# Fitting a nanobody to DNA polymerase III subunit chi

A phenylalanine on a helix marks this site on the target, DNA polymerase III subunit chi, with acidic residues beside it and proline-rich loops nearby.

Target sequence: MAASAHFVLMDQGNDEEQTEGSAPFALAAHLQLAATLCINYQQRGLKLHVLVDSAEQAEFIDDQLFAAPLEQFVPHAQSQFAPRYGAPVMISTSEPTNFVPLLINLSAKGPSNTVKCRHILDLVPTQTDLKQQARDRYRLYQSYGLAPTTGSEQQLPAFN

Starting nanobody sequence: EVQLVESGGGLVQPGGSLRLSCTTSTSISDILRMGWYRQAPGKQRELVASILINGKTRYADSMKGRFTISRDNARNTVFLEMNNLTTEDTAVYYCNANAVGRPVDVANYWGQGTQVTVSS

Structure prediction before any mutation:
């Protein structure tokens, strides 16, 4: 059972962008933010689970983390390749099987009410239909008994 | 503790080839990433090639397809095949591994290094 949920509103883009072709760029931006957050939070000592919708999204984040310079490399694995005891950063289309302090959500549906994490950090893409999905997740987390908060990329929680 | 033992360095003429080996004391299935780095005299250590647990490889741009990283999981060994060597490839080559312990914890391990010298 999670203890908190926080939504990150991305700075990029205009809420009015509903045109063809805008989705690939907007989607890549919040995947890149997720990779950056993995580096920053893991360097603070947090173990993470990144929940995505597809193998392609998982591969993108894996590639971004793999490309990092040696001093910024965070040990990570997609769940299908992970060692028996996992990795400090797990990337998966499924919820964590073992408890993690922080779940970064990129999935449309969001994690279940039985998710094995303490904190949910939910990334909100800039496209209007994806923002509506985030509003649906906000209501979903409220139905779990959480009181979700919202902030910008500059207002990221510390997550002790 | 993970120990890494490099071998295969030596003296080679320009245009020649070498194959470096790095044998690990633990199962490669517990290693999230292995890599080869090099340090030439007076320069900083730089990435040459790396390989993830999922088999993906990455090379420094300057290697221009001349180097190949591979692994043999059964022998707990990672290889670096180096072709068309030039004097600019002269360096100490180091094996590196990020391995997972219990509980989930990652340590960064380095080998002792093996000298590669490219000279006529």
């Amino acid at each position: 059972m999670a203890a908190s949920a926080h939504f990150v509103l991305m700075d990029q883009g205009n809420d009015e962008e509903q045109t063809e072709g805008s989705a690939p760029f907007a989607l890549a931006a919040h995947l890149q933010l997720a990779a950056t957050l993995c580096i920053n939070y893991q360097q603070r000592g947090l173990k993470l689970h990144v929940l995505v919708d597809s193998a392609e999204q998982a591969e993108f984040i894996d590639d971004q983390l793999f490309a990092a310079p040696l001093e910024q490399f965070v040990p990570h694995a997609q769940s299908q390749f992970a060692p028996r005891y996992g990795a400090p950063v797990m990337i998966s289309t499924s919820e964590p099987t073992n408890f993690v302090p922080l779940l970064i959500n990129l999935s449309a549906k969001g994690p279940s009410n039985t998710v094995k994490c303490r904190h949910i950090l939910d990334l909100v893409p800039t496209q209007t239909d994806l923002k509506q999905q985030a509003r649906d997740r906000y209501r979903l987390y409220q139905s779990y008994g959480l009181a979700p908060t919202t902030g910008s990329e500059q207002q990221l929680p510390a997550f002790n | 503790e993970v120990q890494l033992v490099e071998s295969g360095g030596g003296l080679v003429q320009p245009g020649g080839s070498l194959r470096l080996s790095c044998t690990t004391s633990t199962s490669i299935s517990d290693i999230l990433r292995m890599g080869w780095y090099r340090q030439a005299p007076g320069k900083q250590r730089e990435l040459v090639a790396s390989i993830l647990i999922n088999g993906k490889t990455r090379y420094a741009d300057s290697m221009k397809g001349r180097f190949t990283i591979s692994r043999d999981n059964a022998r707990n060994t990672v290889f670096l095949e180096m072709n068309n060597l030039t004097t600019e490839d002269t360096a100490v080559y180091y094996c590196n591994a990020n391995a997972v312990g219990r509980p989930v914890d990652v340590a960064n391990y380095w080998g002792q290094g093996t000298q590669v010298t490219v000279s006529s």

All structures and binding outcomes here are computed, not measured. Numbering runs sequentially along each chain, not by an antibody scheme. Every edit is made to the binder, on the running best, which begins as the starting nanobody.

## Variant 1

Problem: Binder Arg58 in CDR2 lies against target Phe66 and Ala67 and hydrogen-bonds to their backbone. Would R58Y be a gain or a loss for binding?

Solution: A large predicted loss, so Arg58 stays. No reliable binding pose emerges. A rigid ring may fit poorly where a flexible chain lay.

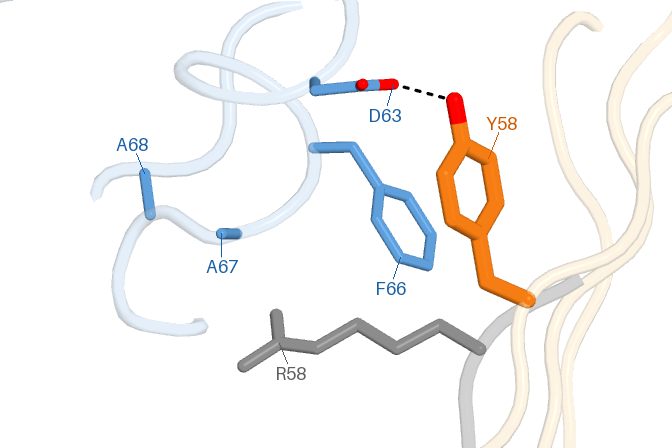
R58Y with target Asp63, Phe66, Ala67 and Ala68; the old side chain is gray, the new one orange and the target's residues blue. In every panel, a dashed line is a polar contact in that particular model; the description keeps to bonds found in a majority of the models.

## Variant 2

Problem: Binder Gly101 in CDR3 makes no lasting target contact. What's the likely effect of G101T?

Solution: A predicted gain, and the edit is carried forward. Thr101 only grazes target Tyr85, so the benefit may come from restricting the loop's flexibility.

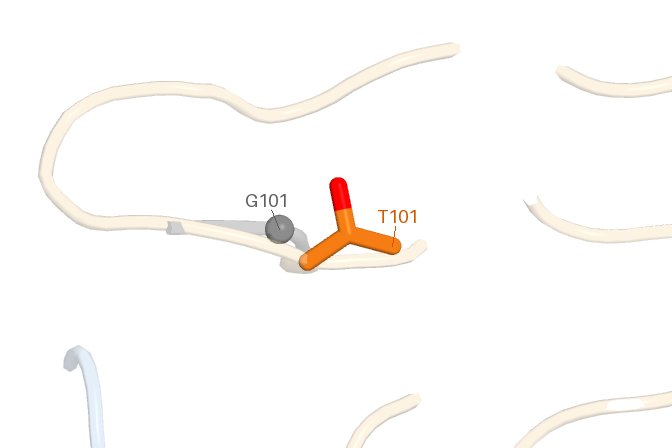
G101T, with no target residue close enough to draw.

## Variant 3

Problem: In CDR2, binder Asn54 rests on target Phe81, while binder Arg58 meets target Phe66 and Ala67 and hydrogen-bonds to their backbone and Ala68's. Is N54S with R58K likely to gain or lose affinity?

Solution: It is predicted to gain and becomes the running best. Ser54 keeps Phe81, Lys58 keeps Phe66 and Ala68, and binder Ser50 gains contact with Phe66. Smaller side chains may fit better, but neither edit can be credited alone.

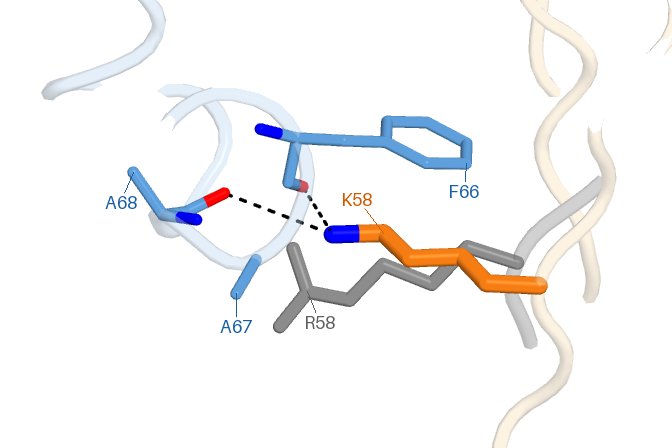
R58K with target Phe66, Ala67 and Ala68.

## Variant 4

Problem: Binder Arg102 in CDR3 has no stable target partner in the running best. Would R102E help or hurt binding?

Solution: It hurts predicted binding badly and is dropped. Glu102 merely brushes target Tyr85. The charge reverses, but the contacts don't explain the loss.

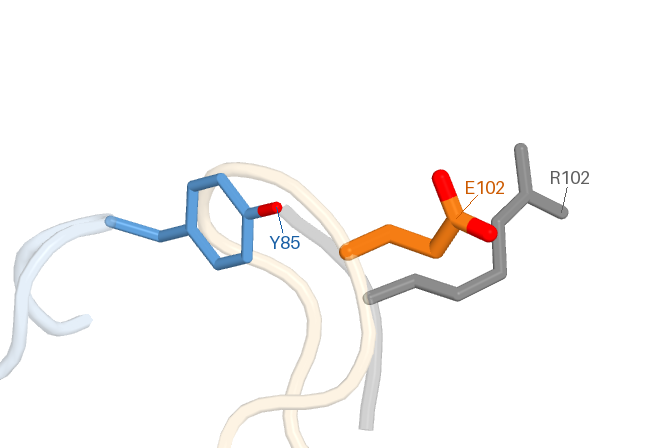
R102E with target Tyr85.

## Variant 5

Problem: Binder Asp30 in CDR1 skims target Pro83 and Arg84, and binder Ile53 in CDR2 sits against target Phe81 and Pro83. What's the likely effect of D30N with I53Y?

Solution: A large computed loss, and neither edit is kept. The binder cannot be placed confidently. Tyrosine may be too bulky here, though the lost charge could also matter.

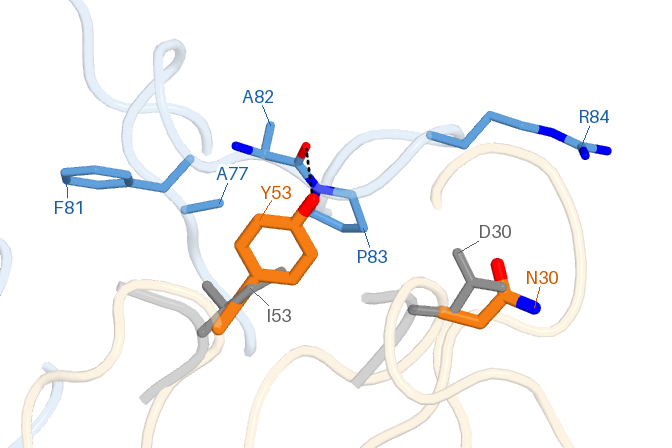
I53Y and D30N with target Phe81, Pro83 and Arg84.

## Variant 6

Problem: In CDR3, binder Val100 touches target Pro83, and binder Val106 touches target Pro75 and Pro88. Is V100W with V106G likely to gain or lose affinity?

Solution: It is predicted to lose, so both valines stay. Trp100 reaches target Ala87 and Pro88, but Gly106 holds nothing steadily, and binder Val104 leaves target Lys47. Lost nonpolar packing may outweigh what tryptophan adds.

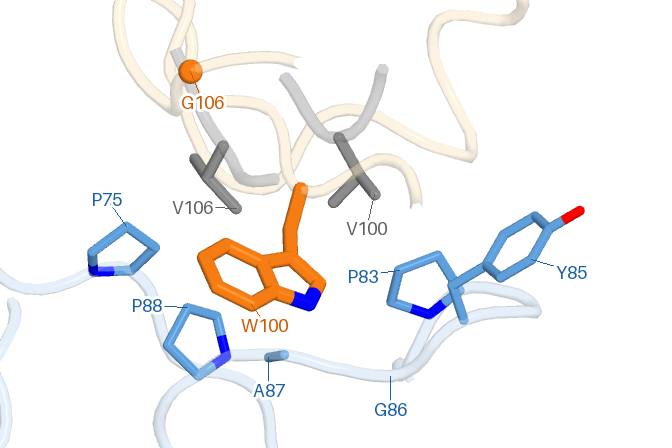
V100W and V106G with target Pro75, Pro83, Ala87 and Pro88.

## Variant 7

Problem: Binder Leu52 in CDR2 nestles against target Phe66, Phe73 and His76. Would L52H be a gain or a loss?

Solution: A modelled loss, leaving the running best unchanged. His52 keeps Phe66 and hydrogen-bonds to His76 but loses Phe73, while binder Val100 gains target Tyr85. The polar bonds may not repay the missing Phe73 contact.

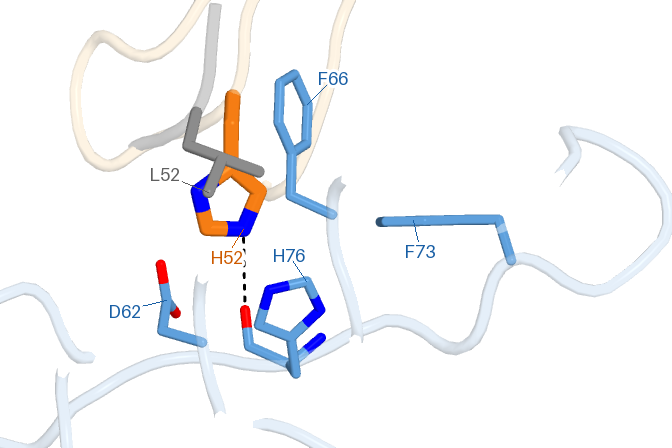
L52H with target Asp62, Phe66, Phe73 and His76.

## Variant 8

Problem: Binder Asp30 skims target Pro83 and Arg84, binder Ser50 in CDR2 meets target Phe66, and binder Ile53 meets target Phe81 and Pro83. What's the likely effect of D30E, S50N and I53L?

Solution: A large predicted loss, and all are dropped. Glu30 forms a salt bridge with Arg84, and Asn50 and Leu53 keep their partners, but binder Lys58 loses its bond to Phe66. Altered CDR2 shape may be responsible, though no edit is isolated.

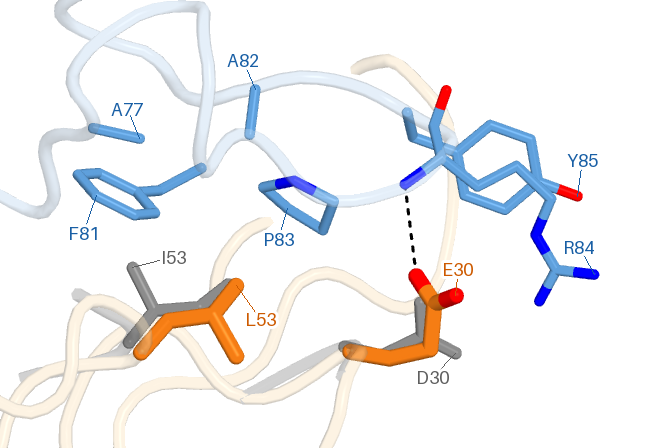
I53L and D30E with target Phe81, Pro83 and Arg84.

## Variant 9

Problem: In CDR1, binder Ser29 grazes target Pro83, and binder Leu32 lies on target Pro75, Pro83 and Ala87. Binder Ser50 meets target Phe66. Are S29F, L32V and S50T together likely to gain or lose affinity?

Solution: They are predicted to lose heavily and are set aside. Phe29 only brushes target Pro83 and Arg84, Val32 misses Ala87, and Thr50 stays on Phe66. Valine's shorter reach or crowding by threonine could contribute.

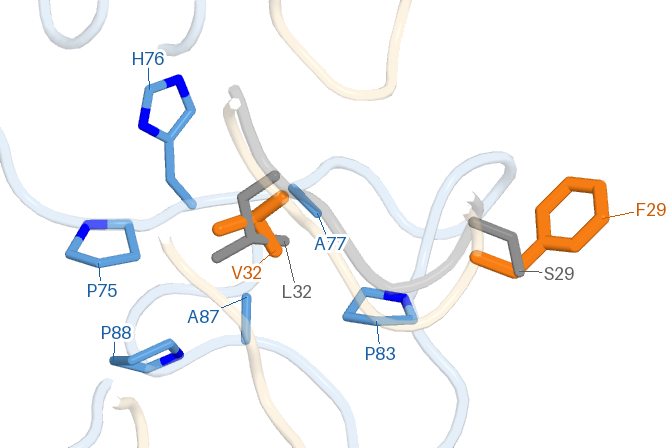
L32V and S29F with target Pro75, Pro83 and Ala87.

## Variant 10

Problem: Binder Ile53 covers target Phe81 and Pro83. Would I53S be a gain or a loss?

Solution: A large predicted loss, so Ile53 stays. Ser53 trades both packing contacts for a hydrogen bond to Phe81's backbone. Contacts also shift elsewhere, but this patch appears to need a nonpolar side chain.

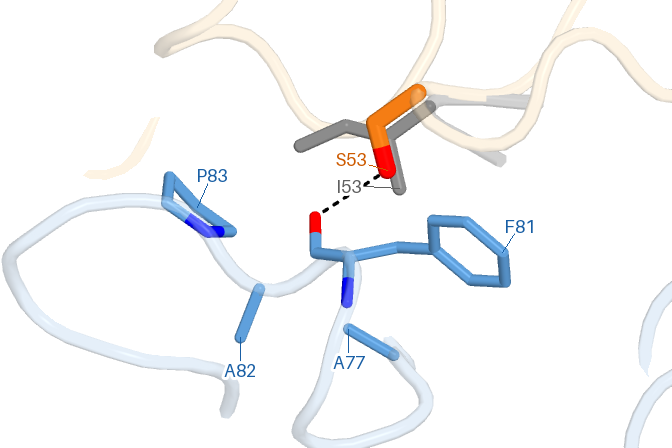
I53S with target Ala77, Phe81, Ala82 and Pro83.

## Variant 11

Problem: Binder Leu52 contacts target Phe66, Phe73 and His76, while binder Thr57 in CDR2 just reaches Phe66. What's the likely effect of L52H with T57V?

Solution: A computed loss, and the pair is dropped. His52 again bonds to His76 and gives up Phe73. Val57 remains marginal and apparently offers no rescue.

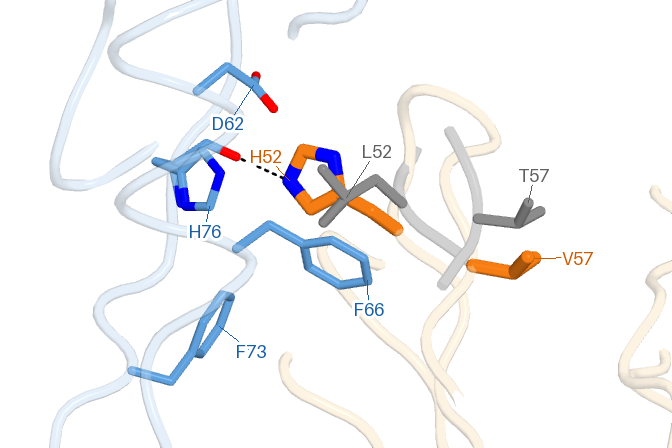
L52H and T57V with target Phe66, Phe73 and His76.

## Variant 12

Problem: Binder Ser29 grazes target Pro83, and binder Ser50 rests on target Phe66. Is S29G with S50G likely to gain or lose affinity?

Solution: A loss is expected, so both serines stay. Gly29 still grazes Pro83, while Gly50 hardly reaches Phe66. Thinner packing or a looser backbone may be the cost.

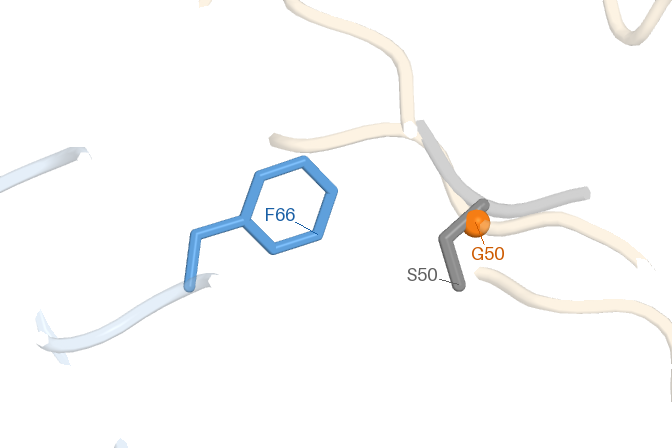
S50G with target Phe66.

## Variant 13

Problem: Binder Ser50 sets a small side chain against target Phe66. Would S50F help or hurt binding?

Solution: It hurts predicted binding greatly and is discarded. Phe50 touches Phe66, but binder Lys58 loses its bonds to the backbone of target Phe66 and Ala68. That may be a sign that the ring crowds the interface.

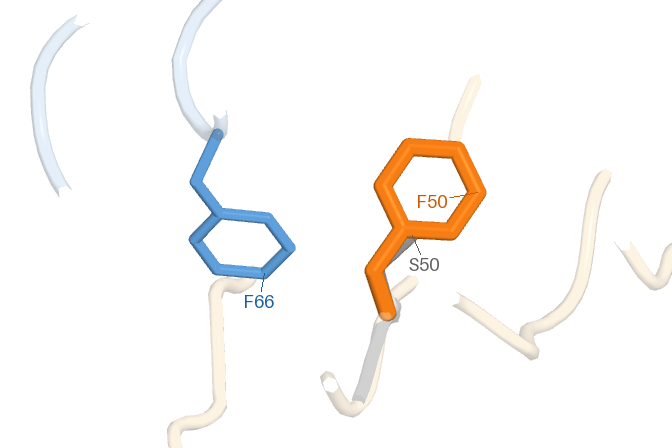
S50F with target Phe66.

## Variant 14

Problem: Binder Lys58 lies along target Phe66 and hydrogen-bonds to the target backbone at Phe66 and Ala68. What's the likely effect of K58M?

Solution: No real predicted change, and Lys58 stays. Met58 keeps the packing without the bonds, suggesting that a flexible chain against Phe66 matters more than a charged tip.

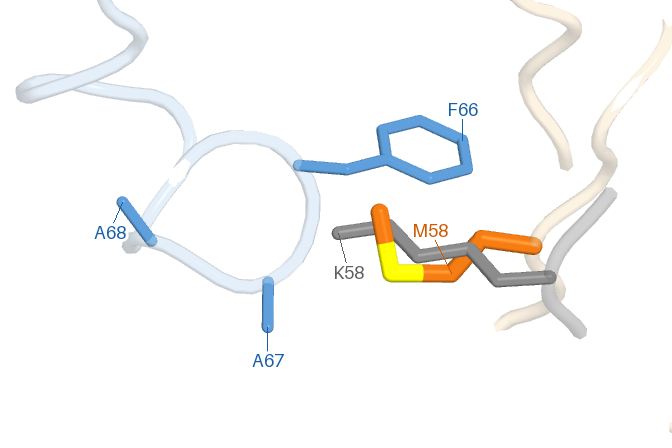
K58M with target Phe66, Ala67 and Ala68.

## Variant 15

Problem: Binder Asp30 skims target Pro83 and Arg84, and binder Ser54 touches target Phe81. Is D30Y with S54L likely to gain or lose affinity?

Solution: Predicted affinity falls sharply, and neither edit is kept. Both add bulk that may not fit, but with no dependable pose the cause is uncertain.

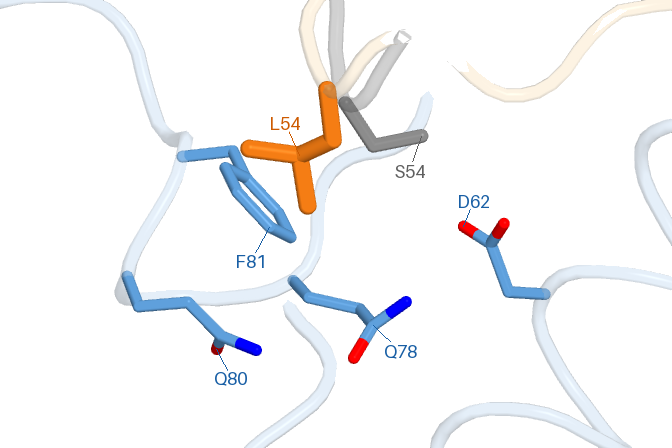
S54L laid onto the earlier design's pose, with target Asp62, Gln78, Gln80 and Phe81.

## Variant 16

Problem: In CDR3, binder Asn98 meets target Phe73, while binder Pro103 has no steady partner. Would N98V with P103S be a gain or a loss?

Solution: A predicted gain, giving a new running best. Val98 keeps Phe73, and Ser103 brushes target Lys47. Binder Asp30 now bonds to target Arg84's backbone, binder Leu47 replaces binder Tyr37 against target Leu70, and binder Ser50 leaves target Phe66. A nonpolar partner for Phe73 or a reshaped loop could explain the gain.

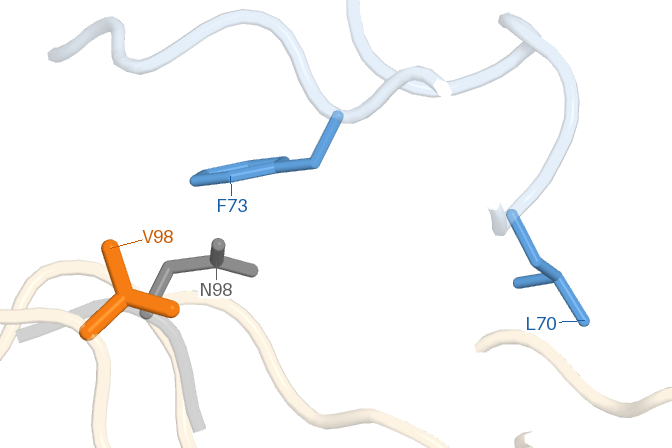
N98V with target Leu70 and Phe73.

## Variant 17

Problem: Binder Ile53 covers target Phe81 and Pro83, and binder Val98 meets target Phe73. What's the likely effect of I53V with V98H?

Solution: Little computed change, so the running best stands. Val53 keeps only Phe81, His98 keeps Phe73, and binder Val100 picks up Pro83. Valine may preserve enough nonpolar contact at position 53.

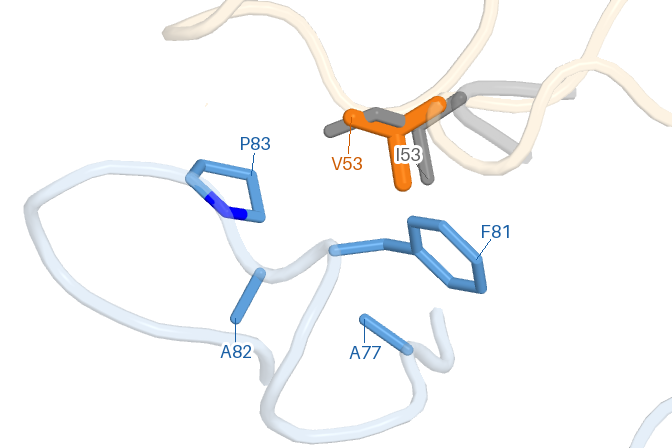
I53V with target Ala77, Phe81, Ala82 and Pro83.

## Variant 18

Problem: Binder Leu52 meets target Phe66 and Phe73, binder Ile53 covers target Phe81 and Pro83, and binder Arg102 now touches and hydrogen-bonds to target Tyr85. Are L52H, I53V and R102E together likely to gain or lose affinity?

Solution: They are predicted to gain, and all are kept. His52 bonds to target His76's backbone while retaining both phenylalanines. Val53 holds Phe81, Glu102 keeps both Tyr85 interactions, and binder Ser103's backbone bonds to target Lys47. L52H and R102E each lost alone, so their changed surroundings probably matter, though no single edit earns the credit.

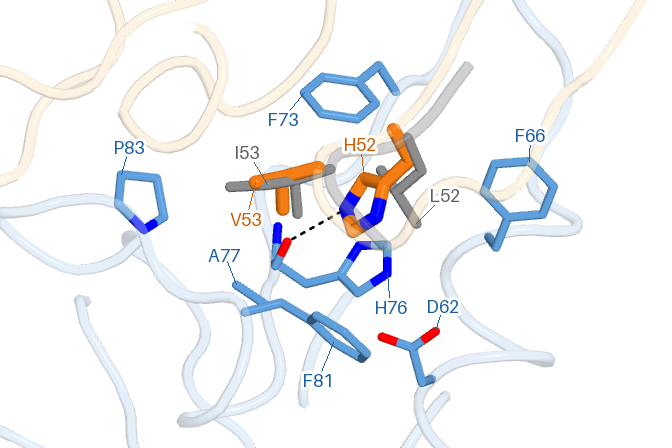
L52H and I53V with target Phe66, Phe73, His76 and Phe81.

## What the predictions favor

Variant 18 is the overall best, with far better predicted binding than the start and a confidently modelled interface. It carries L52H, I53V, N54S, R58K, N98V, G101T, R102E and P103S.

Final sequence: EVQLVESGGGLVQPGGSLRLSCTTSTSISDILRMGWYRQAPGKQRELVASIHVSGKTKYADSMKGRFTISRDNARNTVFLEMNNLTTEDTAVYYCNAVAVTESVDVANYWGQGTQVTVSS

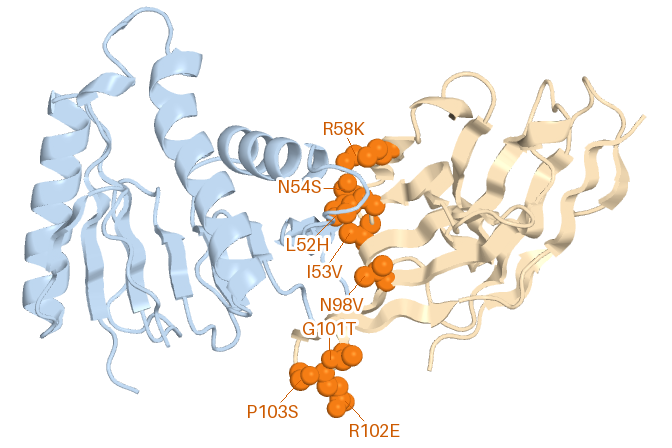
The final complex, target pale blue and binder pale orange, with side chains that differ from the start as orange spheres.

The predictions favor close packing on the target's aromatic rings and prolines. Target Phe66 suits a small serine at binder position 50 and flexible lysine or methionine at 58. Histidine at binder 52 appears in a gain only when it keeps target Phe73. Target Phe81 suits isoleucine or valine at binder 53, with serine at 54. Nonpolar binder Leu32, Val100, Val104 and Val106 cover the proline-rich loops, and threonine is favored over glycine at 101.

Polar contacts complete the modelled interface. Binder Lys56 pairs with target Glu59, Asp62 and Asp63, while binder Asp30, Glu102 and Asp105 engage target Arg84, Tyr85 and Lys47 respectively.

The predictions disfavor aromatic rings at binder 50 and 58 and serine at 53. Less certainly, since those edits came in groups, they disfavor shortening Leu32 or Val106 and adding bulk at 30, 53 or 54. Above all, they discourage trading contact with a target phenylalanine for a new hydrogen bond.